Q: What surface does this nanobody cover on its target, a bacterial Trm112 family protein? Both chains are numbered sequentially, without an antibody numbering scheme.

Target: MSGLNPELLEILVCPDTRRSLKLADASLVERVNQFIRSGKVTNRGGQKVTEPVDGGLTPEGSGPQLFYPIREEIPVLLVEEGISLESLKD

Starting nanobody: QVQLVESGGGLVQAGGSLRLSCTASGYTSNILIYAWYRQAPGKERELVAAINEYGRTIYADSVKGRFTISRDNTKNTVSLQMDSLKPEDTAVYYCNAVDLDTRERRLLEFWGQGTQVTVSS

A model of the two together, with the target as the first chain:
């Protein structure tokens, strides 16, 4: 969980699309971490993601499927830190 | 670097109204969320209301329909209109801001010092 009051998560928005955000469930976090551990993740800023995440925030509703990392209970809400979930297909 | 100053607290009879105001100063161009919290003696601080930069709001169930949060981004202020006040609303009310710090690349919180609201029966 982030260090931010969880109630405030309800009104956080994606910095790119302005869609509401929610916490990623544990299965999604593990899936993202599996791809990170295999070296298959590049974020939208063009940086390879090499460290597993503690959690994530995902936009609700229709539109691009993005994942914003949470590390050490701190969300990283920057467009360039976002991970496209659509790019993590097998 | 962000400083928050609350005003508008005081003593009011049950059924009355108060309007709290909070002004943010310092580097404030990216305040994502303003919130109001309250803390009664012997109780934990609780969220009362919050508003994001686009006007989307949430309220504690105990205040829905009675309290209205609003913000003015040009003046860097957030307000809480409190109507139909009850003795149970007696507390110190705190202004809170959530800012995106691009140097630290994370969200930071700032707090005001609080303003007392007392509702007499």
């Amino acid at each position: 969980m982030s260090g931010l009051n969880p109630e405030l998560l309800e009104i956080l928005v994606c910095p790119d699309t302005r869609r509401s955000l929610k916490l990623a469930d544990a299965s999604l976090v593990e899936r993202v971490n599996q791809f990170i551990r295999s070296g298959k993740v590049t974020n939208r800023g063009g940086q390879k993601v090499t460290e597993p995440v503690d959690g994530g925030l995902t936009p609700e509703g229709s539109g691009p499927q993005l994942f914003y990392p949470i590390r050490e209970e701190i969300p990283v809400l920057l467009v360039e830190e976002g991970i496209s979930l659509e790019s993590l297909k097998d | 670097q962000v400083q928050l100053v609350e005003s508008g607290g005081g003593l009011v009879q049950a059924g009355g109204s108060l309007r709290l105001s909070c002004t943010a100063s310092g580097y404030t161009s990216n305040i994502l969320i303003y919130a109001w919290y309250r803390q009664a003696p012997g109780k934990e601080r609780e969220l009362v209301a919050a508003i994001n930069e686009y006007g989307r709001t949430i309220y504690a169930d105990s205040v829905k329909g009675r309290f209205t949060i609003s913000r003015d981004n040009t003046k860097n202020t957030v307000s809480l209109q409190m109507d139909s006040l009850k003795p149970e609303d007696t507390a110190v009310y705190y202004c809170n801001a959530v800012d995106l710090d691009t140097r630290e690349r994370r969200l930071l919180e700032f707090w005001g010092q609080g303003t007392q609201v007392t509702v007499s029966s």

A: It covers a largely hydrophobic patch edged with charges: the target's N-terminal stretch, including L4, L8 and I11, and a second stretch around P75 and L78. CDR1, CDR2 and some framework residues meet the first, while CDR3 spans both. All structures and binding effects here come from computation, not measurement.

Q: What does A35K/V98I do to the binder?

A: It is predicted to weaken binding. A35 in CDR1 has no consistent target contact, while V98 in CDR3 rests against target L4. The mutant cannot be placed reliably, so its contacts are unknown, and either mutation could be responsible.

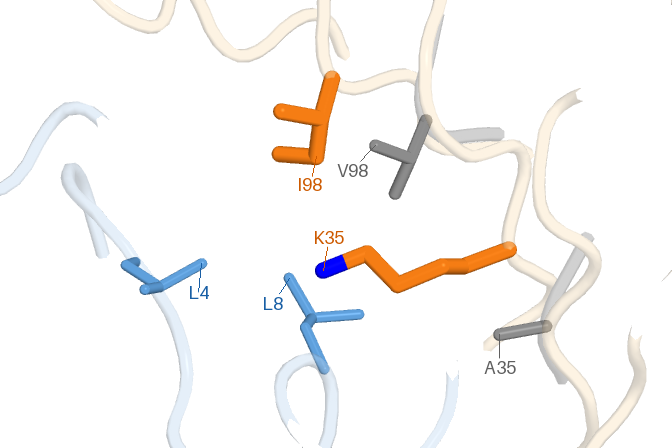
A35K and V98I near target L4 and L8, with old side chains gray, new ones orange and target residues blue. Here and below, any dashes link polar atoms that lie close in one sampled model; the text follows the consensus of the predictions, so the two can differ.

Q: And I33S/Y54F?

A: This mutant comes out behind in the prediction, with an uncertain binding geometry. I33 in CDR1 normally nestles among target L8, I11 and L12, and Y54 in CDR2 lies against target V13 and R18. A small polar serine plausibly suits that leucine-rich patch poorly, but the loss of the tyrosine hydroxyl may also matter.

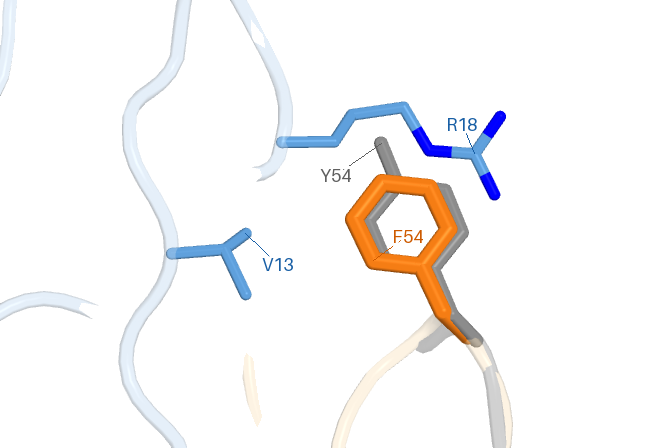
Y54F laid onto the parent's pose, beside target V13 and R18.

Q: How does N52H/V98P/L107A fare?

A: It is predicted to be tolerated, but is not kept. H52 in CDR2 still contacts target I11, without the asparagine's hydrogen bond to its backbone. P98 stays against target L4, while CDR3 position 107 trades target P75 for G3. The pose shifts, giving up contacts with target L8 and L78 as binder L100 reaches P75.

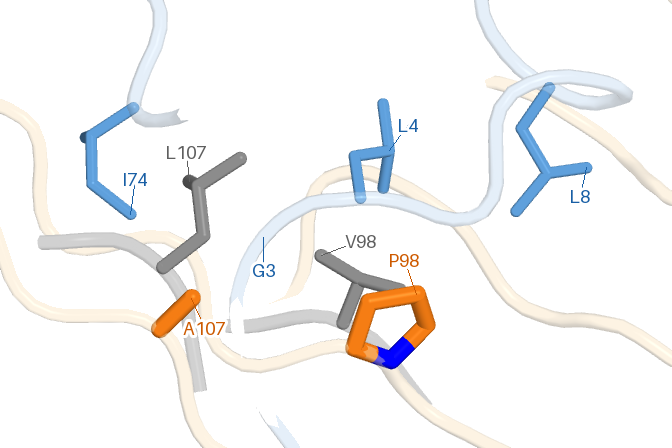
L107A and V98P near target G3, L4, L8 and I74, with the old binder laid onto the new pose.

Q: What about N52D alone?

A: It is predicted to be damaging, and no dependable pose emerges. Aspartate cannot donate the hydrogen bond to target I11, but the histidine mutant also manages without it. The likelier problem is a negative charge against a hydrophobic surface.

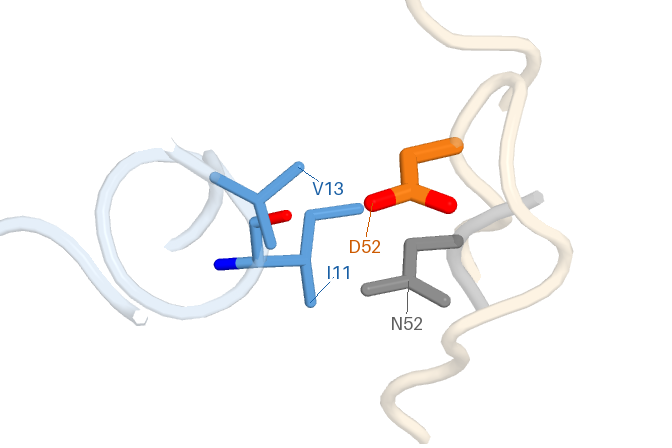
N52D beside target I11 and V13.

Q: What happens with Y54A?

A: It is predicted to weaken binding. The tyrosine ring covers target V13 and R18, whereas alanine only grazes R18. This suggests that the site rewards a broad side chain.

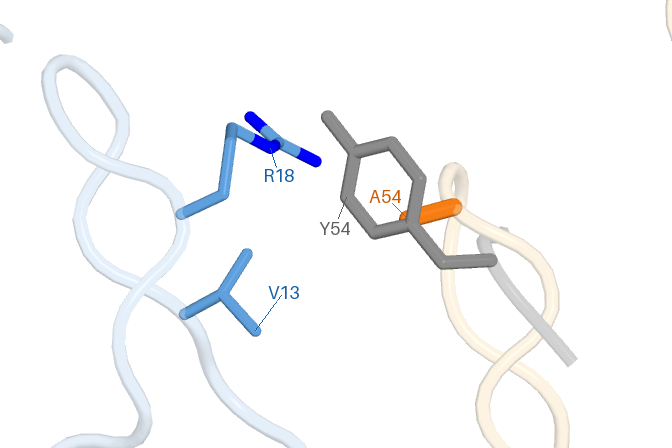
Y54A beside target V13 and R18.

Q: And I51K?

A: Predicted binding is essentially unchanged, so the parent sequence stays. Either side chain at this CDR2 position only brushes target I11, which may explain the indifference.

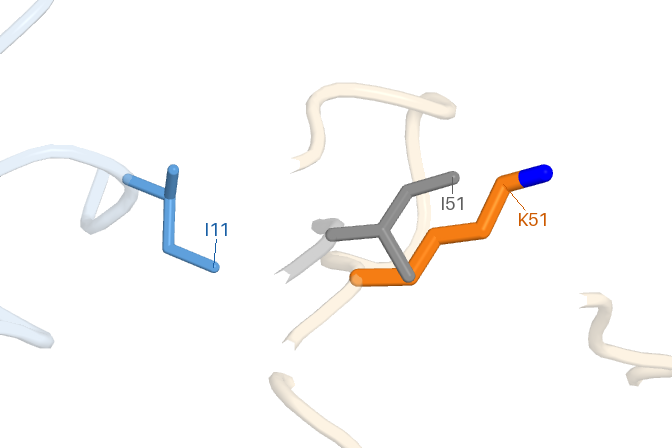
I51K near target I11.

Q: What does R56K/R105S/L107P do?

A: It comes out level in the prediction and is not adopted. In CDR2, K56 stays against target I11 but hydrogen-bonds to the backbone of E10 instead of to S20. In CDR3, S105 loses the arginine's contact with target L78 and salt bridge to E81, and binder L100 also leaves L78. P107 meets target L4 and I74 instead of P75, perhaps compensating.

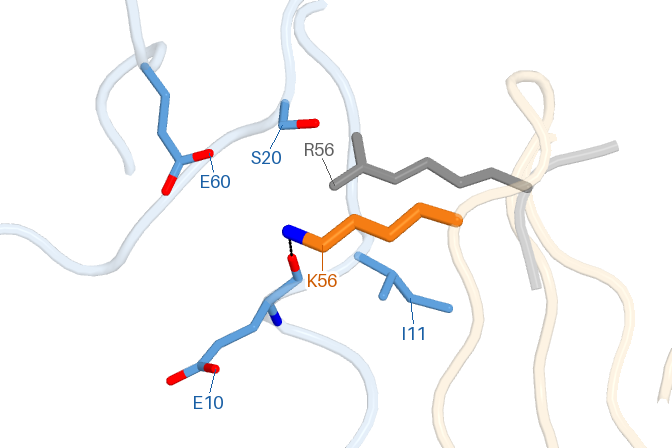
R56K with target E10, I11, S20 and E60.

Q: How about I51N/L100T/R106K?

A: It is predicted to be tolerated, leaving the parent sequence in place. Positions 51 and 106 remain in light contact with target I11 and I74, respectively. T100 in CDR3 leaves target L78 and skims I74 and P75, while binder V98 loses target L4. Those lost contacts seem dispensable in this combination.

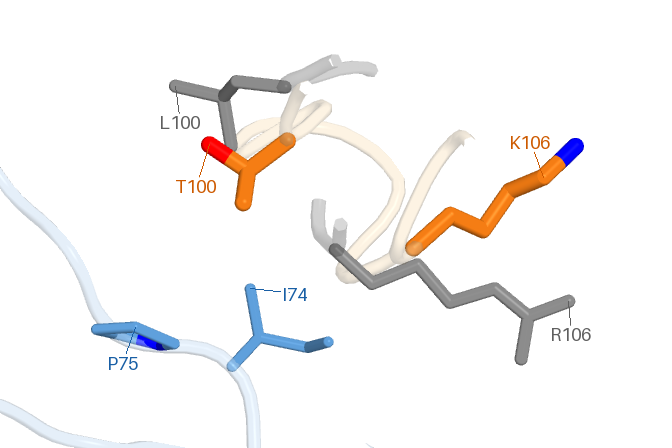
L100T and R106K near target I74 and P75, with the old binder laid onto the new pose.

Q: And E109G?

A: The prediction shows little difference, and the glutamate stays. E109 in CDR3 leans on target L4 and glycine does not, so that contact appears to contribute little.

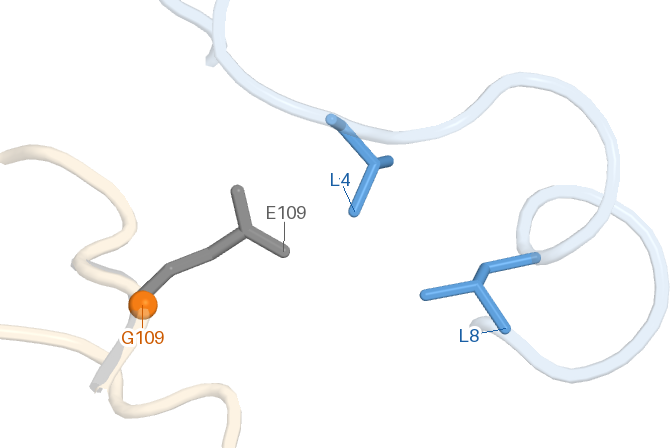
E109G near target L4 and L8.

Q: What does L100N do?

A: It is predicted to strengthen binding, and this mutant becomes the parent sequence. Leucine's hydrophobic contact with target L78 gives way to a hydrogen bond with the backbone of target L77. A backbone group in a loop can use a polar partner even among leucines, and asparagine seems to have the right reach, whereas the earlier threonine makes no such bond.

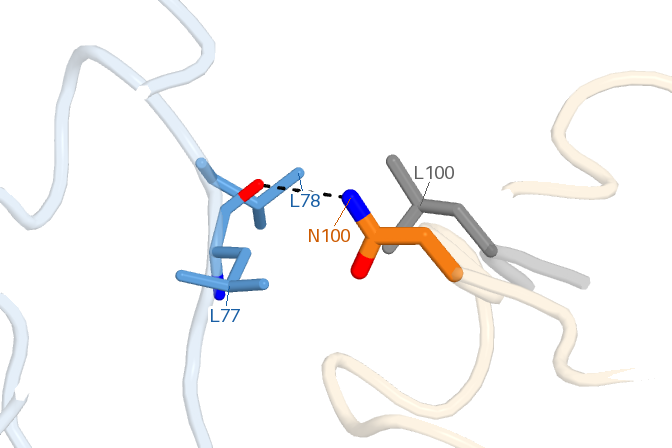
L100N beside target L77 and L78.

Q: And T102R/E109Q on that parent sequence?

A: It comes out ahead in the prediction, and both mutations carry forward. In CDR3, T102 only grazes target L78, but arginine lies along it and forms a salt bridge with target E80. Q109 exchanges a faint contact with target L4 for a hydrogen bond to the backbone of G3. Binder L107 gains a backbone-to-backbone hydrogen bond with target P75, and binder I58 reaches target E10, whose backbone loses its bond to binder R56. Arginine's long stem and positive tip suit a leucine beside a glutamate, though neither mutation is isolated.

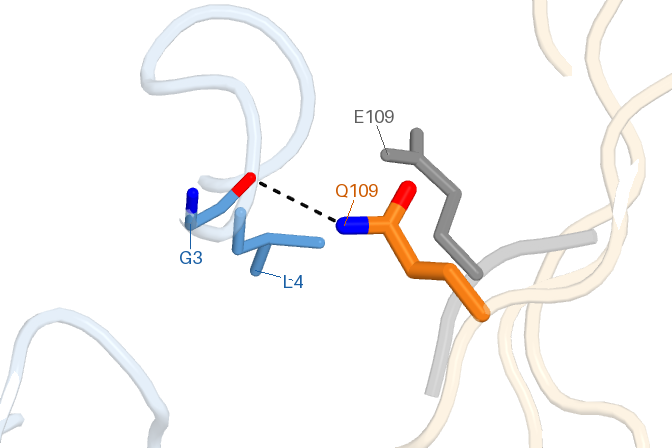
E109Q beside target G3 and L4.

Q: What about R106Y?

A: It is predicted to be damaging. Arginine now rests against target I74, and tyrosine keeps that contact while adding V76. The contacts do not explain the setback.

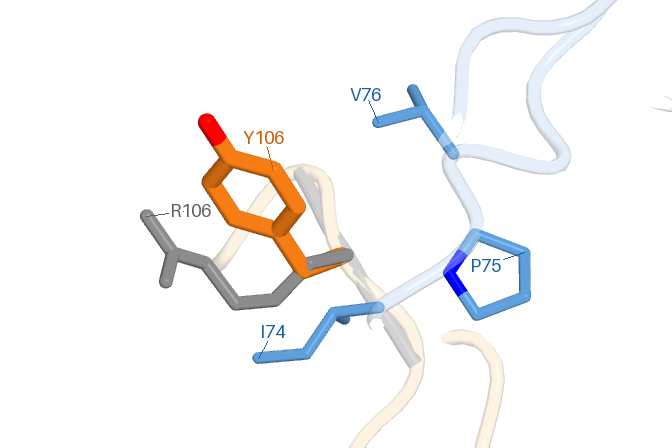
R106Y beside target I74, P75 and V76.

Q: How does A50T fare?

A: It falls behind in the prediction. A50 in CDR2 lightly touches target L8 and I11, and threonine presses against both. Binder Q109 gains target L4, but binder I58 loses L8, suggesting that the branched, polar side chain crowds an already snug patch.

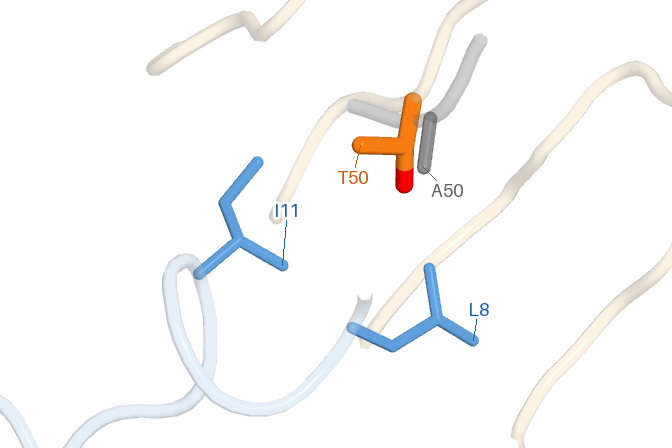
A50T beside target L8 and I11.

Q: And N96K/R106P?

A: It is predicted to weaken binding substantially. N96, at the base of CDR3, has no consistent contact, while lysine brushes target N5 and L8. P106 retains target I74. Binder Y37 gains a hydrogen bond to target E7, and binder Q109 gains contacts with target S2 and L4. However, binder I58 loses target L8 and E10, and binder R105 loses target L78. A charge near L8 or a proline constraining the loop could be the cause.

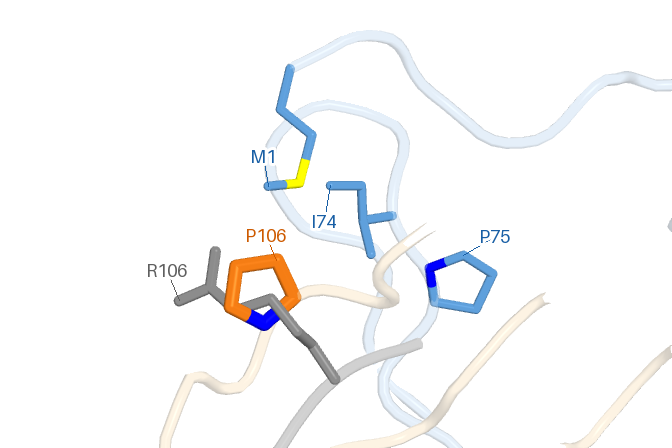
R106P with target M1, I74 and P75.

Q: What does R56S/L108V/Q109E do?

A: It is predicted to be advantageous and becomes the parent sequence. S56 only skims target I11, where arginine sits closely. V108 in CDR3 brushes target M1, which leucine does not, and the restored E109 rests against M1 instead of bonding to G3. Binder L32 gains target L77, binder N100 gains L78, and binder R105 moves from L78 to lie along E81, while binder Y54 loses a hydrogen bond to target R18. The benefit may come from the interface settling differently, and no single mutation can claim it.

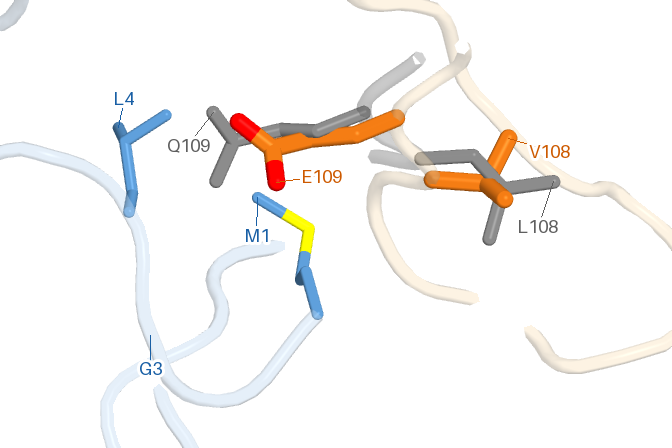
Q109E and L108V near target M1, G3 and L4.

Q: And S56M/V108I?

A: It comes out about even in the prediction and is not kept. Methionine reaches across target I11 and V13, where serine only skims I11, and I108 brushes target M1 just as valine does. Extra hydrophobic contact here brings no evident benefit.

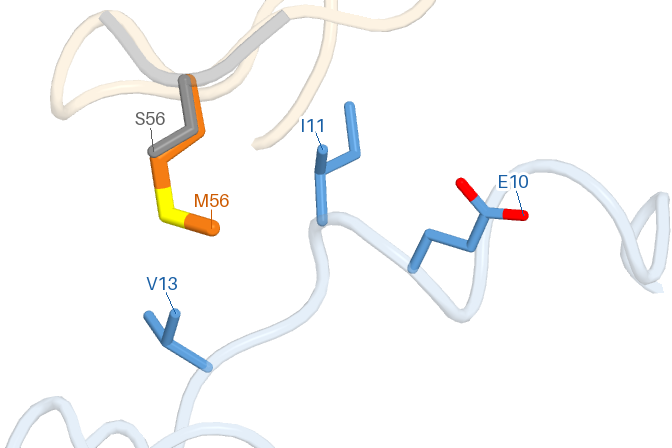
S56M with target E10, I11 and V13.

Q: Which design is best overall?

A: The parent sequence carrying R56S/L100N/T102R/L108V, with position 109 back at glutamate. It comes out far ahead of the start in the prediction, with a confidently modelled interface.

Final nanobody: QVQLVESGGGLVQAGGSLRLSCTASGYTSNILIYAWYRQAPGKERELVAAINEYGSTIYADSVKGRFTISRDNTKNTVSLQMDSLKPEDTAVYYCNAVDNDRRERRLVEFWGQGTQVTVSS

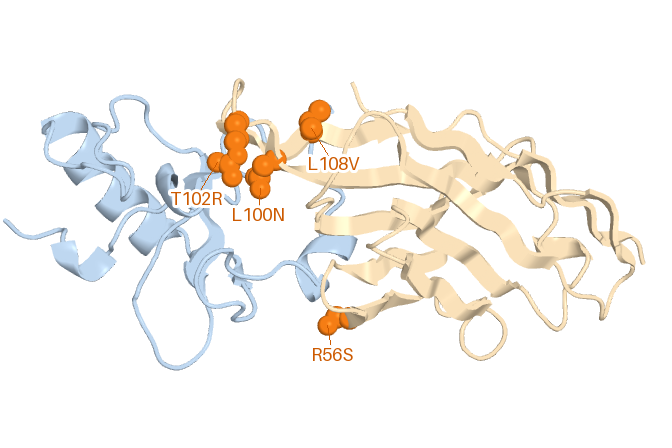
The final complex, with the target pale blue, the binder pale orange and side chains that differ from the start as orange spheres.

Q: What does this target want from a binder?

A: The predictions favor hydrophobic cover for target L8, I11 and L12, shared among binder I33, L47 and I58. Around that patch, binder Y37 hydrogen-bonds to target N5, a neutral N52 bonds to the backbone of target I11, and a broad Y54 covers target V13 and R18.

In CDR3, they favor asparagine at 100 to bond with the backbone of target L77. The best design also pairs binder R102 and R105 with target E80 and E81, and sets binder L107 against target M1, L4 and P75, although 105 and 107 accept changes in combination. Positions 51, 56, 108 and 109 look permissive.

The predictions argue against aspartate at 52, alanine at 54, threonine at 50 and tyrosine at 106, along with the pairs A35K/V98I, I33S/Y54F and especially N96K/R106P. Adding contact is not enough in itself: the favored side chains match their surroundings, whether a hydrophobic patch, an exposed backbone or an acidic rim.